# Mutating a minibinder against a PadR family regulator

Target, a PadR family transcriptional regulator from the Terrabacteria group: MADARLLLLVSLSDGPKHGYAIQADIESFSATRLGPGTLYGALSSLERDGLIQALPVDQRRRPYQITRIGREQLRQQLDELERIRQRVTSAVT

Starting binder, 86 residues: SISRERALEVGKEIYEAAKGKKTREARAEAAHRALMRILGGASFDELERIYWDVEEIVEKVPLSERQKDYLYMLALALRYHFAHGA

Backbone model:
Amino acid sequence: MADARLLLLVSLSDGPKHGYAIQADIESFSATRLGPGTLYGALSSLERDGLIQALPVDQRRRPYQITRIGREQLRQQLDELERIRQRVTSAVT
Amino acid sequence: SISRERALEVGKEIYEAAKGKKTREARAEAAHRALMRILGGASFDELERIYWDVEEIVEKVPLSERQKDYLYMLALALRYHFAHGA
């Protein structure tokens, strides 16, 4: 199972979304269904770390936006996973 | 899972409990207290299922503006509960 924080950053990388839209997007691209406790806990954690920021409430829902630091963290995590994948791929050959 | 009718009943009671509070924080705390009074017997998993049911109703069912306010308050109370963990 992919880390909830990573999935949230991936979903927010293409634009701001509120929590329900984030969950729908994550389910679409990863077939992972996060519970709202995990989703909003991870959103709180990412916001505390400065990787995302809340935007003003829009139509009774709060959108979140990835920050510049969040994009850098996402890139670093994806690079790390790619290196791990390559190690496994090379070992199999 | 929660029916639309039950969700509106719960949401209305939460809305009324929070309505008179002066600050955003006081309203959230009042909404959470009302949630726990009404649904405090539900397990965490049941509350999570209720949360998604509420979001789906708001997204898909035609609702008056007042009904939306009720369901928004229920969703807010649930989000508060999940974020504060206890």

The target site combined helical residues (Y20, Q23, P36, G37, Y40) with an arginine-rich loop containing R60, R61 and R62. The binder faced it mainly with helices 3 and 4. Every structure and binding effect here was computed, not measured.

## E55D

With E55D, predicted affinity fell far below that of the start, which was the first working design. Binder E55, on helix 3, had rested against target Y20 and formed a salt bridge with target R61. The mutant could not be docked reliably. Aspartate keeps the charge but is one methylene shorter, so reach probably mattered.

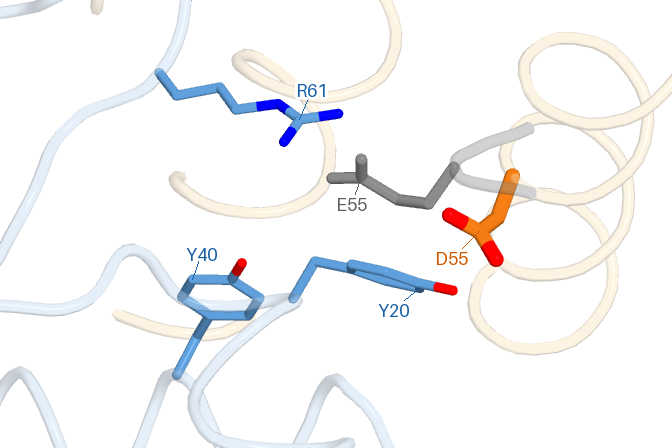
E55D near target Y20, Y40 and R61, with the old side chain gray, the new one orange and target residues blue. Throughout, dashed lines are the polar contacts of just the one model drawn; the text goes by what most predictions agree on, which may be fewer bonds.

## F44D/Y51F/W52L/D69V

Grafting F44D/Y51F/W52L/D69V onto the working design greatly loosened its predicted grip. On helix 3, F44 had touched target G37, Y51 had hydrogen-bonded to target Y40, and W52 had covered target Y20, Q23, P36 and L39. Helix 4's D69 had paired with target R60. The set removed aromatic surface, a hydroxyl and a salt bridge together, and the binding mode became uncertain.

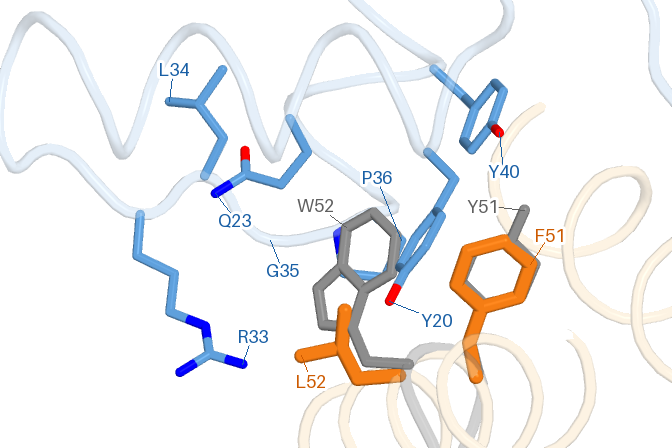
W52L and Y51F overlaid on the earlier pose, near target Y20, Q23, P36 and Y40.

## F82I

F82I came back with a large predicted affinity gain and became the working design. Binder F82, on helix 4, had lain against target P36 and G37, which isoleucine only grazed. Elsewhere, binder E55 gained a backbone hydrogen bond with target R61, binder E56 met target Y20, and binder R24 was no longer near the like charge of target R62. The benefit may have come from this resettling.

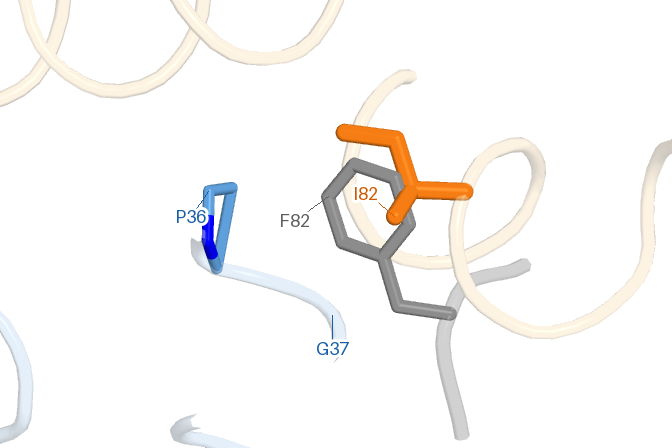
F82I beside target P36 and G37.

## R79E

Predicted affinity dropped sharply with R79E. Helix 4's R79 had leaned on target Y40, and the glutamate version found no dependable placement. Losing arginine's long contact surface may have hurt in this background.

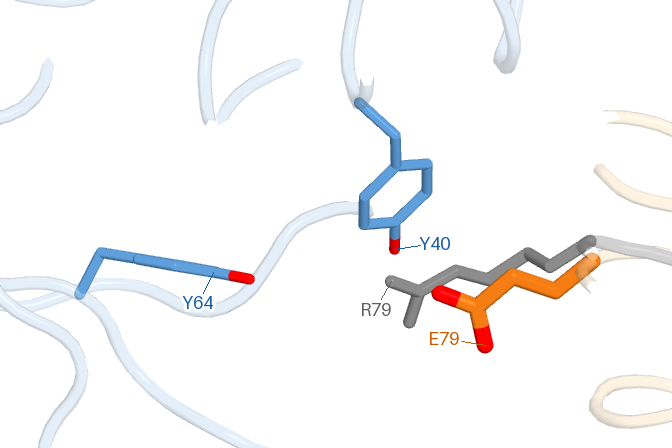
R79E near target Y40 and Y64.

## F44K/Y72L/R79E/I82F

Adding F44K/Y72L/R79E/I82F tightened the modelled grip, and this became the working design. The pose shifted. Binder K44 brushed target G37, L72 touched target R61 as well as R60, E79 hydrogen-bonded to target Y40, and the restored F82 covered target P36, G37 and Y40.

Binder R24, E59 and L76 gained contacts with target P56, Y20 and R61, respectively. Binder W52 let go of target L34 and L39, and E55 lost its backbone hydrogen bond. No single mutation can take the credit, but R79E evidently depended on its surroundings.

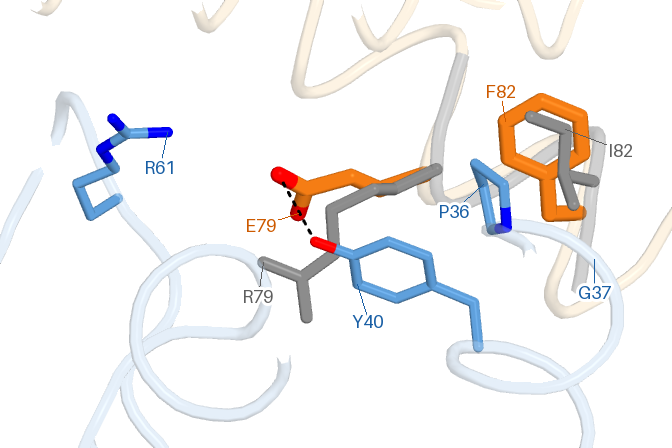
I82F and R79E near target P36, G37, Y40 and R61, with the old binder overlaid on the new pose.

## E79D

E79D registered as a large loss of predicted affinity. Binder E79 had both touched and hydrogen-bonded to target Y40, whereas the aspartate version had no trustworthy pose. The shorter acid plausibly could not reach the tyrosine hydroxyl.

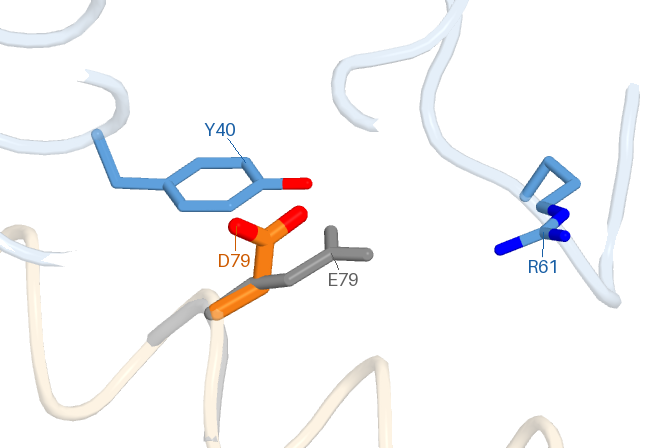
E79D overlaid on the earlier pose, near target Y40 and R61.

## Y51F/L72M/E79L/F82G

Computed affinity was far lower after Y51F/L72M/E79L/F82G. Binder Y51 and E79 could no longer hydrogen-bond to target Y40, glycine removed the ring over target P36 and G37, and methionine replaced the leucine beside target R60 and R61. The complex became uncertain, perhaps from stripping Y40 of partners, though no cause was isolated.

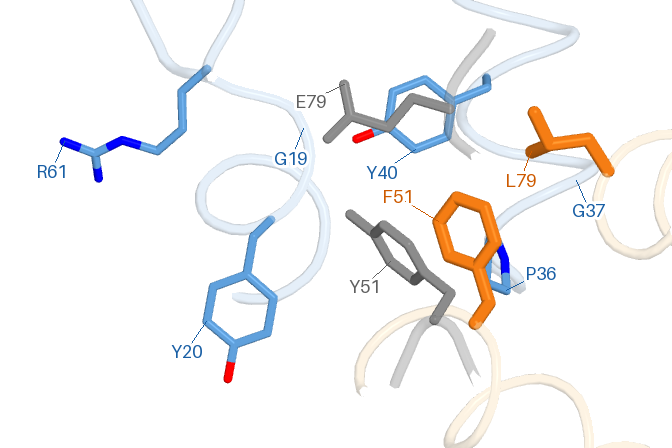
Y51F and E79L near target P36, G37 and Y40.

## E59D

Introducing E59D weakened the predicted hold considerably. Helix 3's E59 had hydrogen-bonded to target Y20; aspartate still touched it but lost that bond, probably for lack of length. Binder R24 moved from target P56 to Q59 and R62, and binder L76 left target R61.

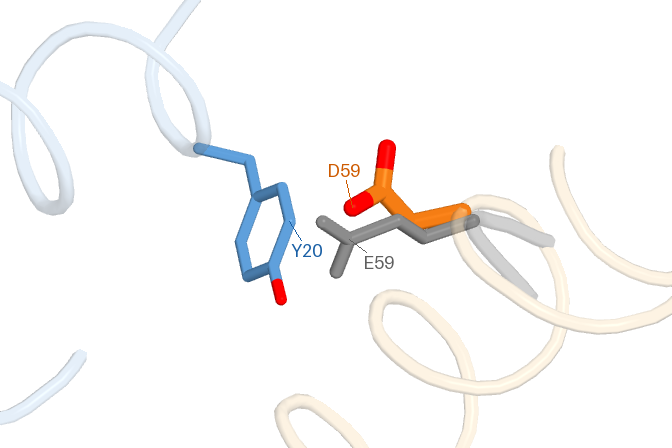
E59D beside target Y20.

## E56V/D69Y/L76Y/F82M

The prediction for E56V/D69Y/L76Y/F82M was a steep affinity loss. Binder E56 had only skimmed target Y20, but D69 had paired with target R60, L76 had met target R61, and F82 had covered target P36, G37 and Y40. No reliable pose emerged. The missing charge, added bulk or lost ring could each have contributed.

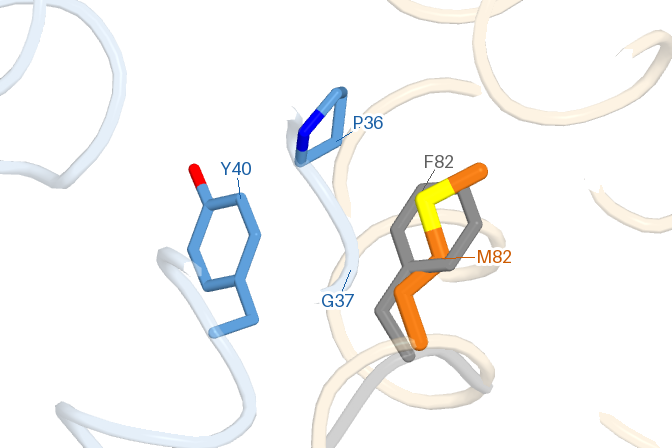
F82M overlaid on the earlier pose, near target P36, G37 and Y40.

## R27E

Predicted affinity declined heavily with R27E. Helix 2's R27 had made only glancing contact with target Q59, and glutamate made no lasting contact. Binder L76 also lost target R61. These small changes do not explain so large an effect.

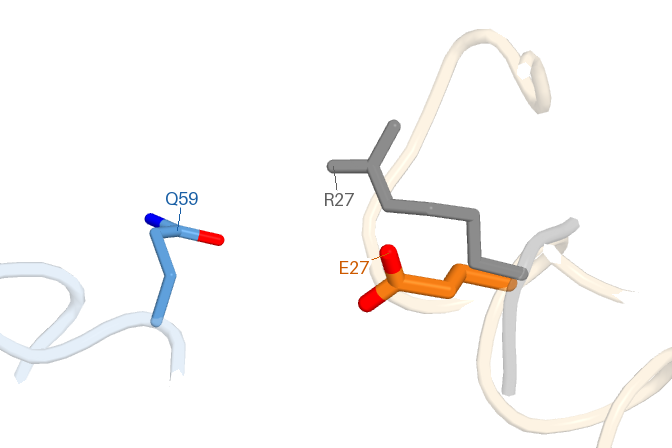
R27E near target Q59.

## E55F

Putting E55F into the working design left its modelled grip much weaker. Phenylalanine touched target Y20 and R61 but could not keep the salt bridge. Binder R24, Y51 and W52 also lost contact with target P56, Y40 and G35, respectively. Taken with E55D, this suggested the position needed both charge and length.

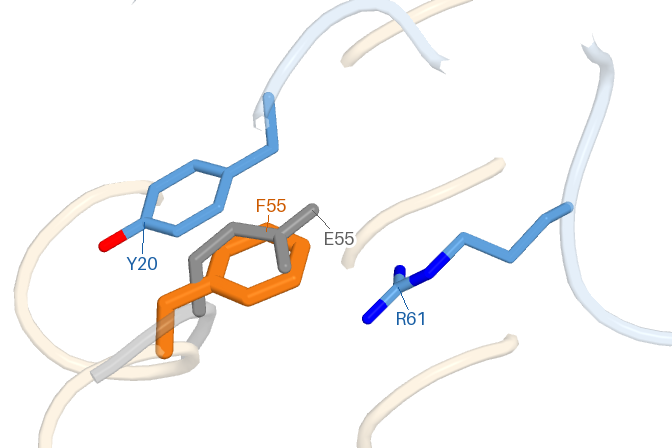
E55F beside target Y20 and R61.

## E65K

E65K showed a large predicted drop in affinity. Helix 4's E65 had held target R60 through a salt bridge and a backbone hydrogen bond. Lysine lost both and put positive charge beside the arginine, which likely repelled it. Binder R24, L76 and A83 lost contacts too.

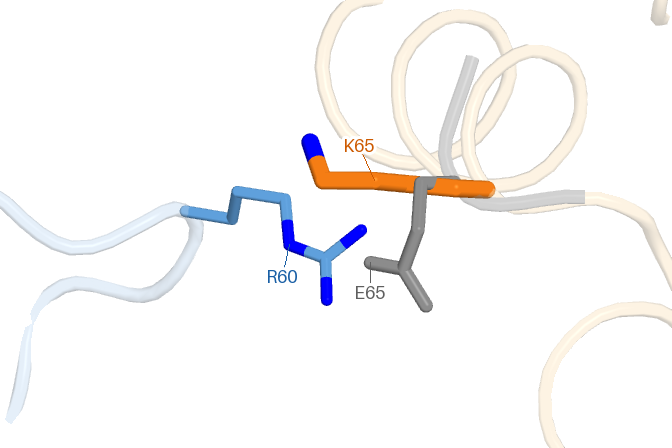
E65K beside target R60.

## E79Y

Computed affinity ended up far lower with E79Y. The mutation replaced glutamate's contact with target Y40, and the binder could not be placed with confidence. Tyrosine can also hydrogen-bond, but its rigid ring probably suited this geometry poorly.

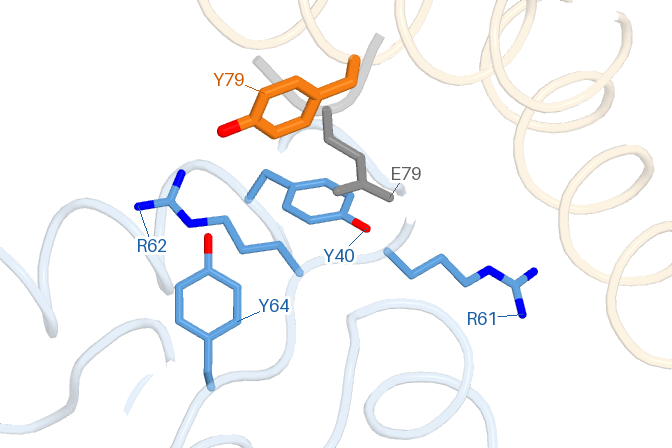
E79Y near target Y40, R61, R62 and Y64.

## L76Y

Swapping in L76Y markedly loosened the predicted hold. Helix 4's L76 had nestled against target R61, while tyrosine made no consistent target contact, and binder R24 lost target P56. The larger ring may not have fitted where leucine did.

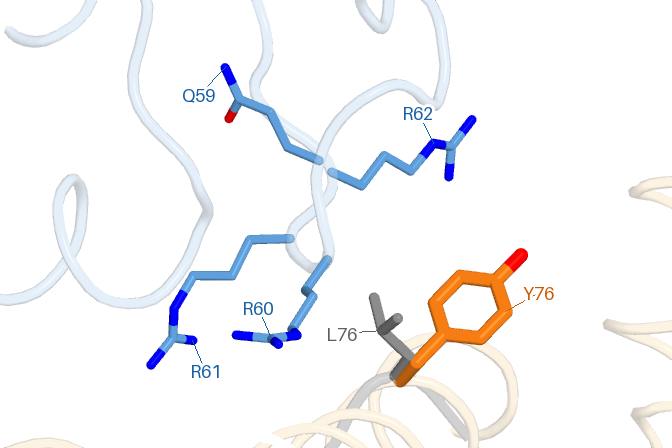
L76Y near the target loop from Q59 to R62.

## A17E/V58A/E59K/L72Y

A17E/V58A/E59K/L72Y was predicted to lose a great deal of affinity. Binder position 17, on helix 1, stayed off the target, and A58 lost valine's faint contact with target R61. Binder K59 touched target Y20 without glutamate's hydrogen bond. Binder Y72 gained a hydrogen bond to target R61, but R24, L76 and A83 lost contacts. E59D makes position 59 a suspect, though an unproven one.

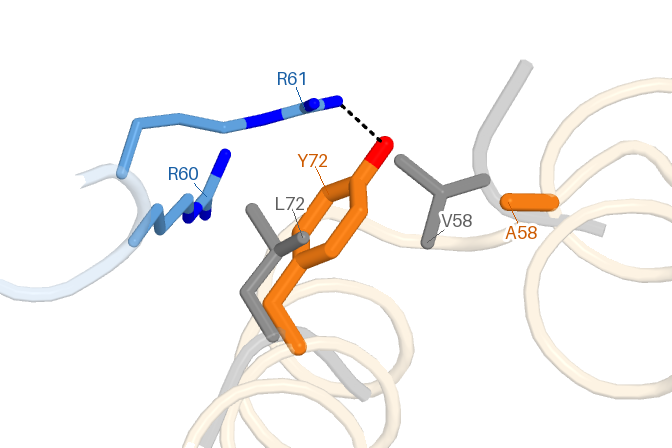
L72Y and V58A near target R60 and R61.

## W52E

Predicted affinity diminished with W52E. Binder W52 had spread across target Y20, Q23, G35 and P36. Glutamate kept P36, hydrogen-bonded to Q23 and formed a salt bridge with target R33, while binder R24, E59 and L76 lost interactions. The new polar contacts apparently could not replace the broad indole surface.

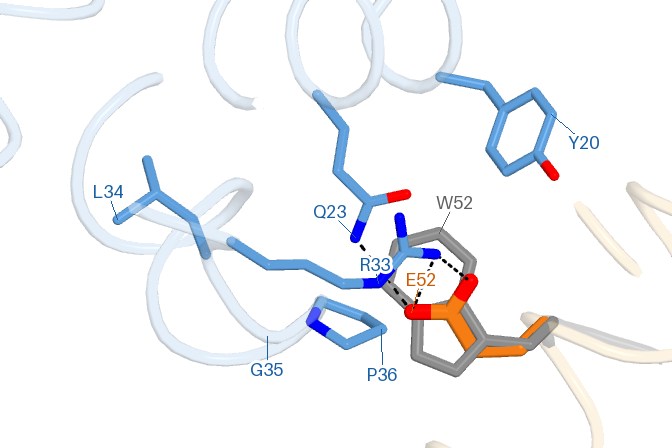
W52E near target Y20, Q23, R33 and P36.

## L72S

Applying L72S loosened the modelled grip. Binder L72 had touched target R60 and R61, but serine reached only R60, and binder R24 and L76 lost their contacts. Serine was probably too small and polar to support both arginine stems.

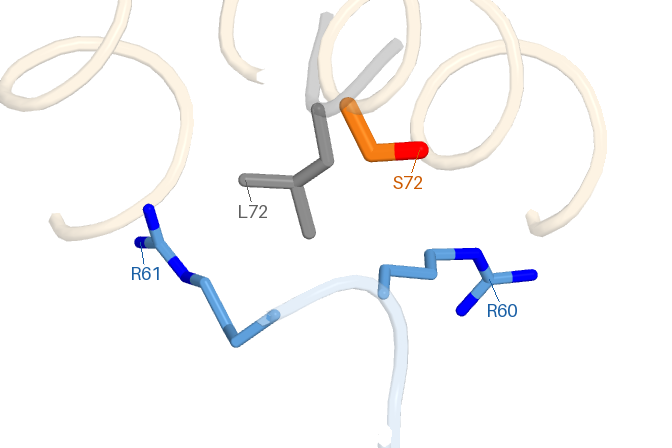
L72S beside target R60 and R61.

## What this target wants from a binder

The best design overall came from F44K/Y72L/R79E/I82F. With position 82 back to phenylalanine, it differed from the start by F44K/Y72L/R79E, and had a confidently modelled interface and far better predicted binding.

Final sequence: SISRERALEVGKEIYEAAKGKKTREARAEAAHRALMRILGGASKDELERIYWDVEEIVEKVPLSERQKDYLLMLALALEYHFAHGA

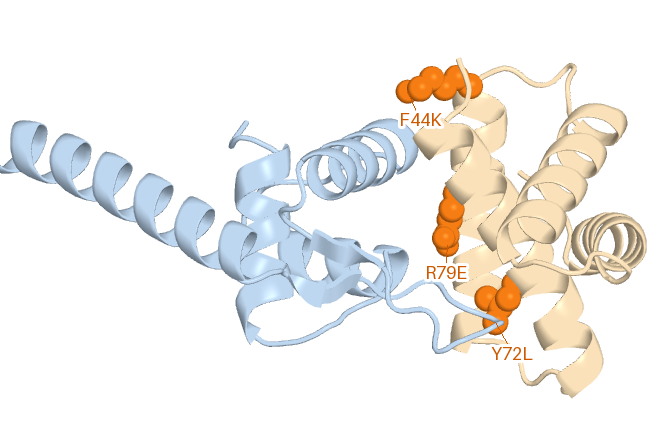
The final complex, target pale blue and binder pale orange, with side chains that differ from the start as orange spheres.

Along the target's arginine loop, the predictions favored acids alongside aliphatic side chains: binder E55 paired with target R61, E65 and D69 paired with target R60, and L72 and L76 lay against the loop. They also favored full-length glutamates at binder 59 and 79, hydrogen-bonding to target Y20 and Y40, although E79 helped only as part of a combination.

Around target P36 and G37, the best model used binder W52, Y51 and F82 for broad contact, with E48 bonding to the G37 backbone. Y51, like D69, was never mutated alone, and isoleucine at 82 was favored in the starting background.

The predictions argued against shortening binder E55, E59 or E79, putting positive charge at 65, making 27 acidic, placing the tested aromatics at 55, 76 or 79, and trading W52 or L72 for smaller polar residues.